Client: My target is bacteriophage lambda head decoration protein D from an unclassified Fibrobacter, or possibly one domain of it: MSTKINFDNDIAGDFPIHSEVVKIGANQNLKRGAILAVNSAGADKGLVLVAGDAKPVARLMADVNTGADGGYALVARTGCFADGSIVIGEGANVQTVKDELAARCLFFKAVDGVKD

My starting design is a 78-residue minibinder: SRLMQRMLQENVDRLKEILKDAPPSARQQLDRTFHSIDEIADAAVKVVQILQKNGRKDLVKDVLEVFAPMVNIRSAFQ

Predicted complex (target, then binder):
């Protein structure tokens, strides 16, 4: 699997990106590409890194760091991104997350630009 | 395209208005042409970081709500 990615590199297809601002939960330190889920503590607590069996709902468009009060970040609700850019938390499964996000038109594909 | 760049410039102008009383370094992140979605996202991160460092977390949501349509605009023209 190739991990080389150029400067527009997380985008892997033509599906339009719909981005939004979402609330991010407390004490999150996340990189672009993190997959987010609704907070089990409540929808008003902001999204967190997907872990375990939590349902994924969005892909982070840019790094975010939050303190105790949480914060805000840009996410993609739809689009087509490189599958090598996916970041998930403990107990989550990459293929399960990809399958669930596909139902939301958020797709992940192998990048064909660099053979490995 | 000229239409896309016009639409992006309108959003840049809105950002500069939101940031008029913020440190000038935040507005300076917008003094550029945006050639990719990654460049728009990078500018958003930099503006947010400047706002946080300077006690202006109150503006973070407002600026991100302008950056989001800039991503959508750029994506629609690709």
């Amino acid at each position: 699997m190739s991990t080389k990615i150029n400067f527009d590199n997380d985008i892997a297809g033509d599906f339009p990106i719909h981005s939004e601002v979402v609330k991010i939960g407390a004490n999150q330190n996340l990189k672009r590409g993190a997959i987010l889920a609704v907070n089990s503590a409540g929808a008003d607590k902001g999204l967190v890194l997907v872990a375990g069996d939590a349902k994924p709902v969005a892909r982070l468009m840019a790094d975010v760091n939050t303190g105790a009060d949480g914060g805000y970040a840009l996410v993609a609700r739809t689009g087509c991104f490189a599958d090598g850019s996916i970041v998930i938390g403990e107990g989550a499964n990459v293929q399960t997350v990809k399958d669930e996000l596909a139902a939301r038109c958020l797709f992940f594909k192998a990048v064909d630009g660099v053979k490995d | 395209s000229r239409l896309m760049q016009r639409m992006l410039q309108e959003n840049v102008d809105r950002l500069k208005e939101i940031l008029k009383d913020a440190p000038p370094s935040a507005r300076q992140q917008l003094d550029r042409t945006f050639h990719s979605i990654d460049e728009i996202a990078d500018a958003a991160v930099k503006v947010v970081q400047i706002l946080q460092k300077n006690g202006r977390k109150d503006l973070v949501k407002d600026v991100l709500e302008v950056f989001a349509p800039m991503v959508n605009i750029r994506s629609a023209f690709q």

Where does it sit?

Consultant: Binder helix 4 lies along target I17 through V21 and reaches target Y72 and A73. Helix 3 faces target loops carrying D8, I11, R32 and A62. All structures and binding effects here are predictions, and experiments might show otherwise.

Client: Binder K61 rests against target Y72, and binder V71 against target S19. Which binds more strongly, K61→M + V71→H or the parent sequence?

Consultant: The parent sequence, by a wide predicted margin. The variant has no reliable placement on the target, so its contacts cannot tell us which mutation is responsible.

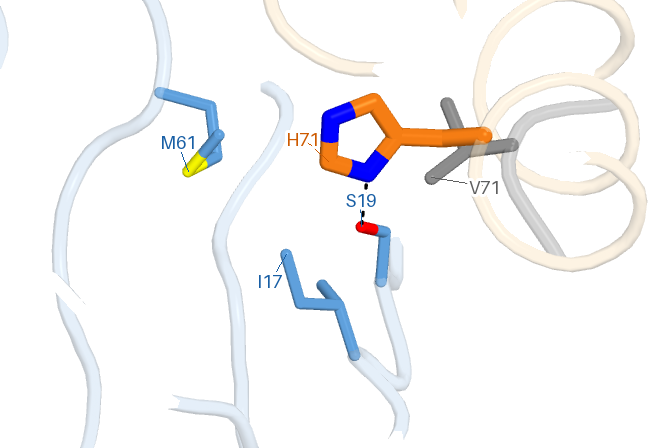
Binder V71→H near target I17, S19 and M61, with the old side chain gray, the new one orange and target residues blue. In every panel, a dashed line is a polar contact in that particular model; the text counts only contacts that most of the models share.

Client: Binder D38 forms a salt bridge with target R32 but lies against the similarly charged D8. Binder A68 makes a backbone hydrogen bond to target S19 and touches E20. What is the effect of D38→E + A68→V?

Consultant: Negative, as modelled. E38 trades the salt bridge for contact with target N9 and a hydrogen bond to the D10 backbone. V68 keeps its bond and adds packing on target S19. Branched valine may fit poorly so near the strand, but either mutation could be at fault.

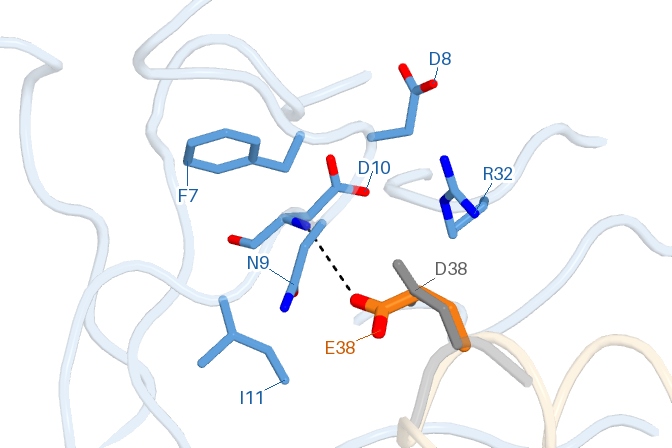
Binder D38→E beside target D8, N9, D10 and R32.

Client: With binder D38 still between target D8 and R32, and V71 on target S19, should I prioritize D38→Q + V71→I?

Consultant: Yes, predicted binding rises, and this becomes the parent sequence. Q38 only grazes target R32 and M61, while I71 stays on target S19. Less charge repulsion or a larger hydrophobic side chain could help, but this variant cannot separate them.

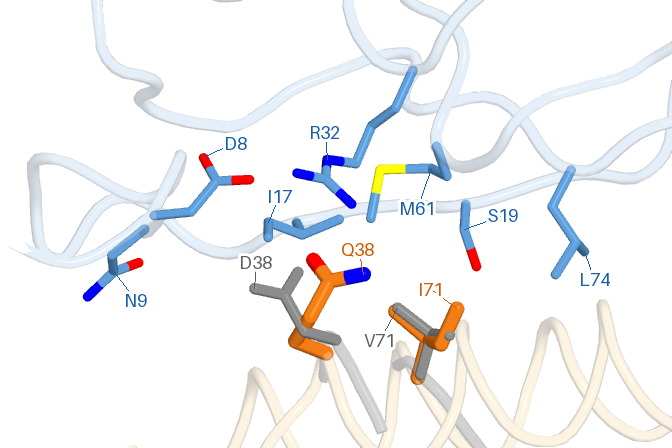
Binder D38→Q + V71→I with target D8, S19, R32 and M61.

Client: Binder K61 contacts target Y72, and binder L64 nestles among target V21, Y72, A73 and L74. Is K61→R + L64→V likely to gain or lose affinity?

Consultant: It is predicted to lose a great deal. The binder shifts: R61 pairs with target D8 but approaches the positive R32, and V64 meets target M61 and L74. Binder A68, I71 and N72 all lose packing along the strand. Valine may be too short to fill leucine's place, though arginine could also drive the shift.

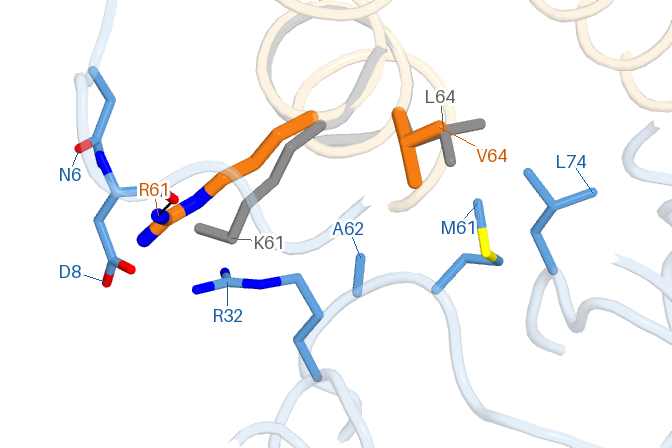
Binder K61→R + L64→V near target D8, R32, M61 and L74, with the old binder overlaid on the new pose.

Client: On helix 3, A41 and V45 just brush target M61 and A62, respectively. Might A41→I + V45→I bind more poorly?

Consultant: No, similar binding is expected, so the parent sequence stays. I45 packs against target A62 and binder Q38 against target D8, while I41 only skims target M61 and A62. The added bulk brings no apparent net benefit.

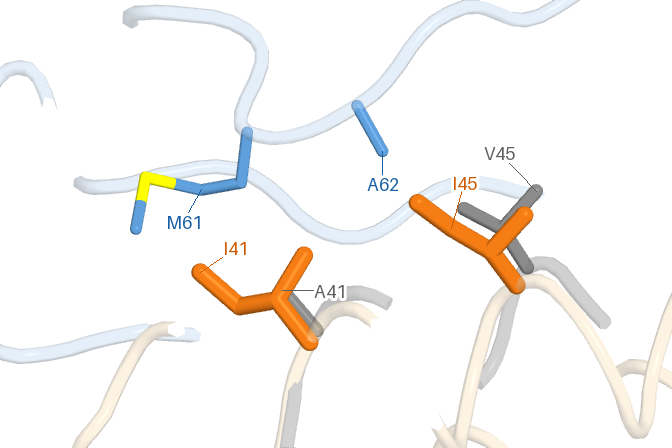
Binder A41→I + V45→I opposite target M61 and A62.

Client: Binder V45 lightly touches target A62, and P69 on helix 4 has no lasting target contact. Is V45→D + P69→R worth synthesizing for tighter binding?

Consultant: Likely so; it is predicted to bind better, and both mutations carry forward. D45 packs against target A62, despite the negative D63 nearby, and R69 finds no steady partner. Binder A41 now meets target M61, and binder D42 forms a salt bridge with target R32. Removing proline may regularize helix 4, but neither mutation is tested alone.

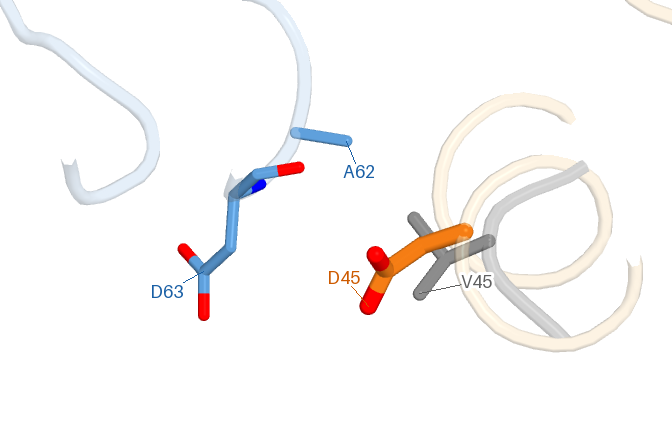
Binder V45→D next to target A62 and D63.

Client: Binder Q38 now grazes target D8, D10, R32 and M61. How does Q38→D rank against the parent sequence?

Consultant: They look equivalent in the predictions, so Q38 stays. D38 just reaches target I11, and the new contacts of binder A41 and D42 disappear. That suggests neither glutamine here nor that salt bridge is essential.

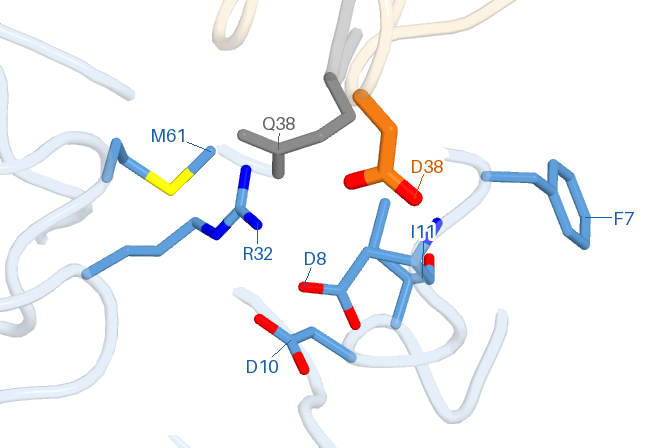
Binder Q38→D among target D8, D10, I11 and R32.

Client: Binder N72 lies against target H18 and hydrogen-bonds to both the backbone and side chain of S19. What does N72→H do to binding?

Consultant: Negative, by prediction. Histidine keeps the H18 contact and backbone bond but loses the other bond. Packing of binder A68 on target E20 and binder S75 on target I17 also goes. Asparagine's compact amide, both donor and acceptor, probably matches the serine better.

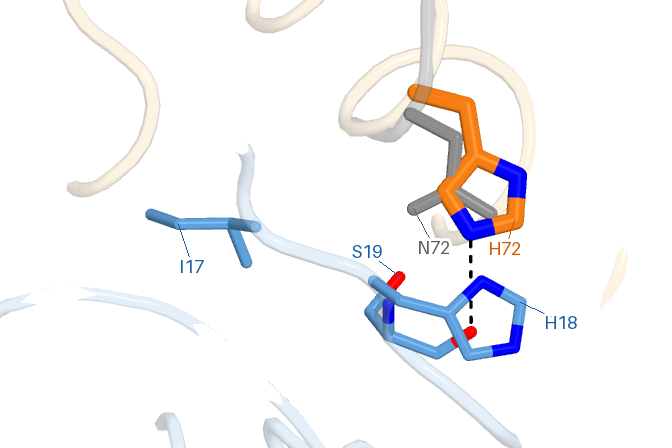
Binder N72→H beside target I17, H18 and S19.

Client: At that same doubly bonded asparagine, should I prioritize N72→Y?

Consultant: No, computed binding falls sharply. The tyrosine merely brushes target I17, both bonds to S19 vanish, and binder A68 and I71 lose packing. The large ring probably holds the helix off the strand.

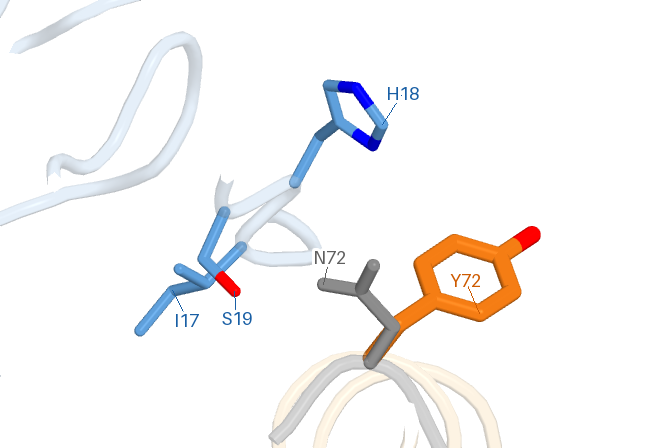
Binder N72→Y beside target I17, H18 and S19.

Client: Binder I71 sits on target S19. Would I71→V gain or lose affinity?

Consultant: Likely neither; modelled affinity holds, and I71 stays. Valine makes the same contact, so either branched hydrophobic residue seems adequate. Neither half of the earlier D38→Q + V71→I gain proves necessary when reversed singly here.

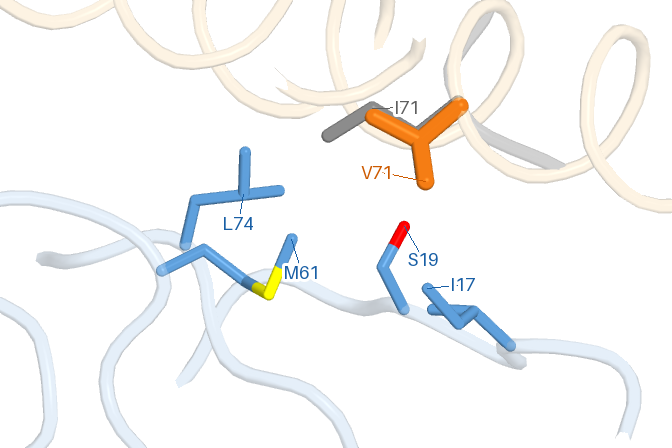
Binder I71→V near target I17, S19, M61 and L74.

Client: Binder A68 tucks against target S19 and E20, with its backbone bond to S19. Might A68→E bind more poorly?

Consultant: Yes, poorer binding is expected. Yet glutamate keeps those contacts, adds target V21 and L74, and hydrogen-bonds to the V21 backbone. Partly burying a charge among hydrophobic residues may cost more than the extra contacts return.

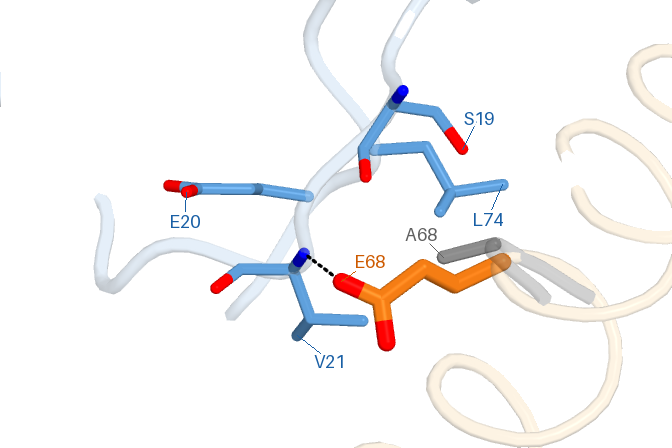
Binder A68→E with target S19, E20, V21 and L74.

Client: Binder A44 on helix 3 skims target L74, and the terminal Q78 skims target G13 through P16. Is A44→G + Q78→K worth making?

Consultant: No, it is predicted to bind worse. Neither new residue keeps a steady target contact. Glycine may loosen helix 3, although the change at the tail could matter too.

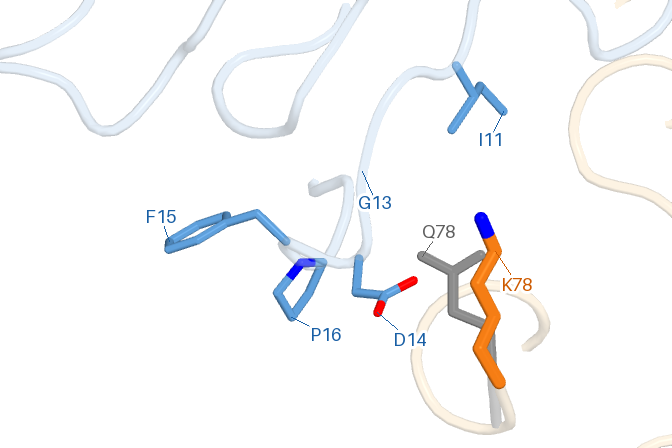
Binder Q78→K near target G13, D14, F15 and P16.

Client: Binder D45 touches target A62 near D63, and binder I71 touches target S19. Which binds more strongly, D45→H + I71→H or the parent sequence?

Consultant: The parent sequence is predicted to be far stronger. H45 moves onto target D63, while H71 hydrogen-bonds to target S19 and touches M61. Binder A68 loses its backbone bond and its packing on target E20, and binder D42 loses its salt bridge. H71 may disturb the fit along the strand, though it never appears without a second mutation.

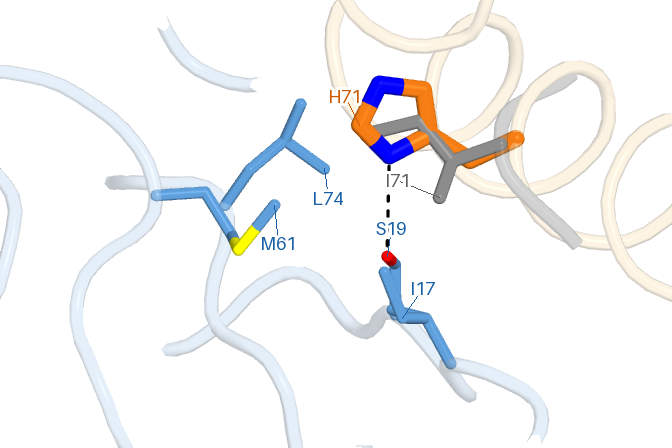
Binder I71→H among target I17, S19, M61 and L74.

Client: On helix 4, V60 grazes target Y72, while S75 touches target I17 and hydrogen-bonds to its backbone. What is the effect of V60→K + S75→N?

Consultant: Negative, and strongly so in the predictions. K60 has no stable target contact, N75 keeps the bond and adds target P16, and binder A68 slips off target E20. These modest changes do not explain so large a drop.

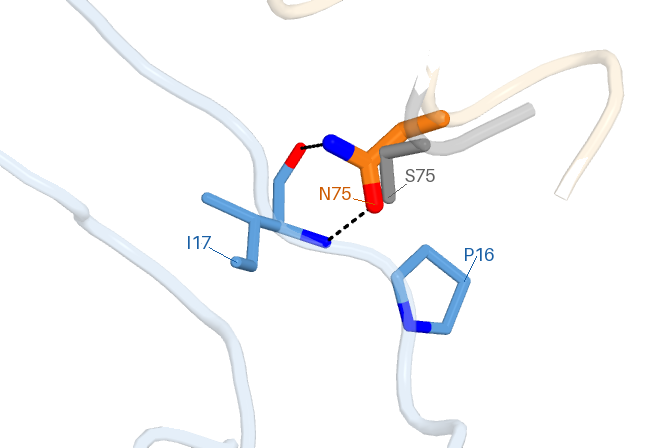
Binder S75→N next to target P16 and I17.

Client: Binder L64 occupies the patch of target V21, Y72, A73 and L74, and binder S75 bonds to target I17. Should I prioritize L64→W + S75→L?

Consultant: No, predicted binding falls steeply, and no dependable bound arrangement emerges. Tryptophan may overfill the patch, and leucine lacks serine's hydroxyl, but their shares of the loss are unknown.

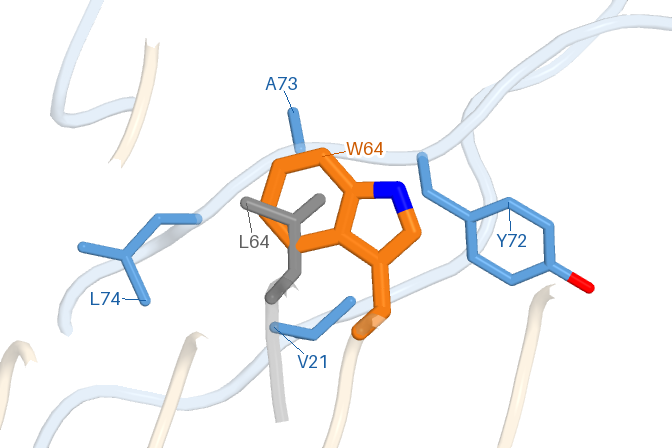
Binder L64→W with target V21, Y72, A73 and L74.

Client: Binder Q38 has only glancing contact with target D8, D10, R32 and M61, as does F67 on helix 4 with target L74. Would Q38→L + F67→L gain or lose affinity?

Consultant: Probably neither; computed affinity holds, and the parent sequence stays. L38 rests on target N9, L67 has no regular contact, and binder D45 gains a hydrogen bond to the target D63 backbone. Both mutated positions seem peripheral.

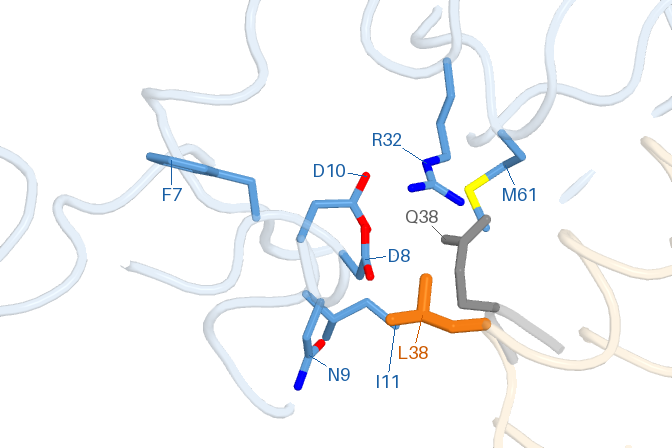
Binder Q38→L near target D8, N9, D10 and R32.

Client: Binder A41 lies against target M61. Might A41→V bind more poorly?

Consultant: No, it is expected to bind better, and V41 joins the parent sequence. Its partner is still target M61, and valine plausibly covers that hydrophobic side chain more fully. Isoleucine brings no gain alongside V45→I, so size may matter here.

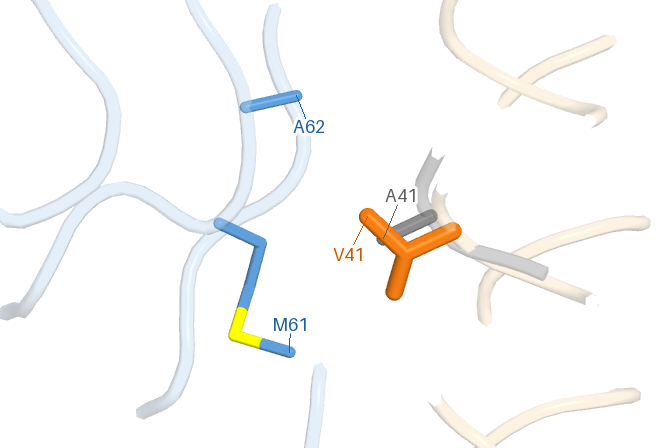
Binder A41→V opposite target M61 and A62.

Client: Binder A44 brushes target L74, and binder S75 still bonds to the target I17 backbone. Is A44→S + S75→M worth synthesizing?

Consultant: No, it probably binds worse, as modelled. S44 keeps the light contact, while M75 packs against target P16 and I17 without the hydrogen bond. Losing that bond may contribute, as may serine's weaker preference for a helix at position 44.

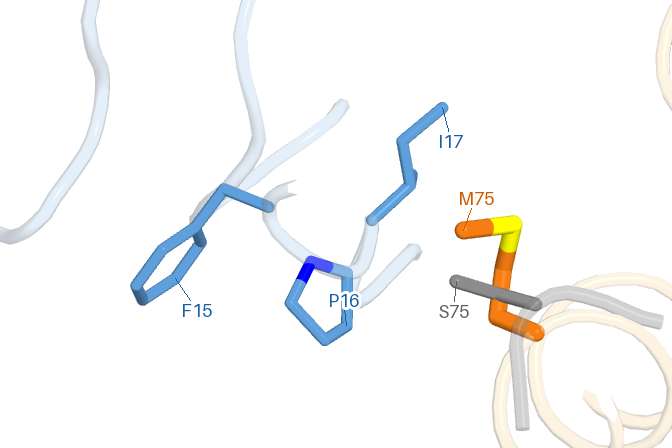
Binder S75→M beside target F15, P16 and I17.

Client: Which design comes out best overall?

Consultant: The one with D38→Q + A41→V + V45→D + P69→R + V71→I, which has a confidently modelled interface and is predicted to bind far better than the start: SRLMQRMLQENVDRLKEILKDAPPSARQQLDRTFHSIQEIVDAADKVVQILQKNGRKDLVKDVLEVFARMINIRSAFQ

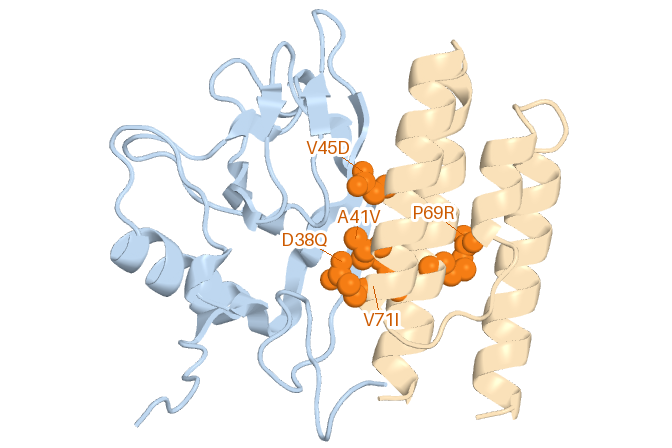
The final complex, with the target pale blue, the binder pale orange and side chains that differ from the start as orange spheres.

Client: So what does this target want from a binder?

Consultant: The predictions favor helix 4 lying close along target I17 through V21. On the binder, that means asparagine at 72 for two hydrogen bonds to target S19, a small alanine at 68, and valine or isoleucine at 71. They also favor keeping leucine at 64 on the hydrophobic patch, lysine at 61 against target Y72, and serine at 75 for the target I17 backbone, though that evidence comes from paired mutations.

On helix 3, they favor valine at 41 against target M61, the only gain traced to a single mutation. Binder D45 and R69 help as a pair, and position 38 accepts glutamine, aspartate or leucine. They disfavor rings at 72 and glutamate at 68, and less certainly histidine at 71, a resized side chain at 64, larger ones at 75, and glycine or serine at 44. Along the strand, close fit appears to matter more than extra contacts.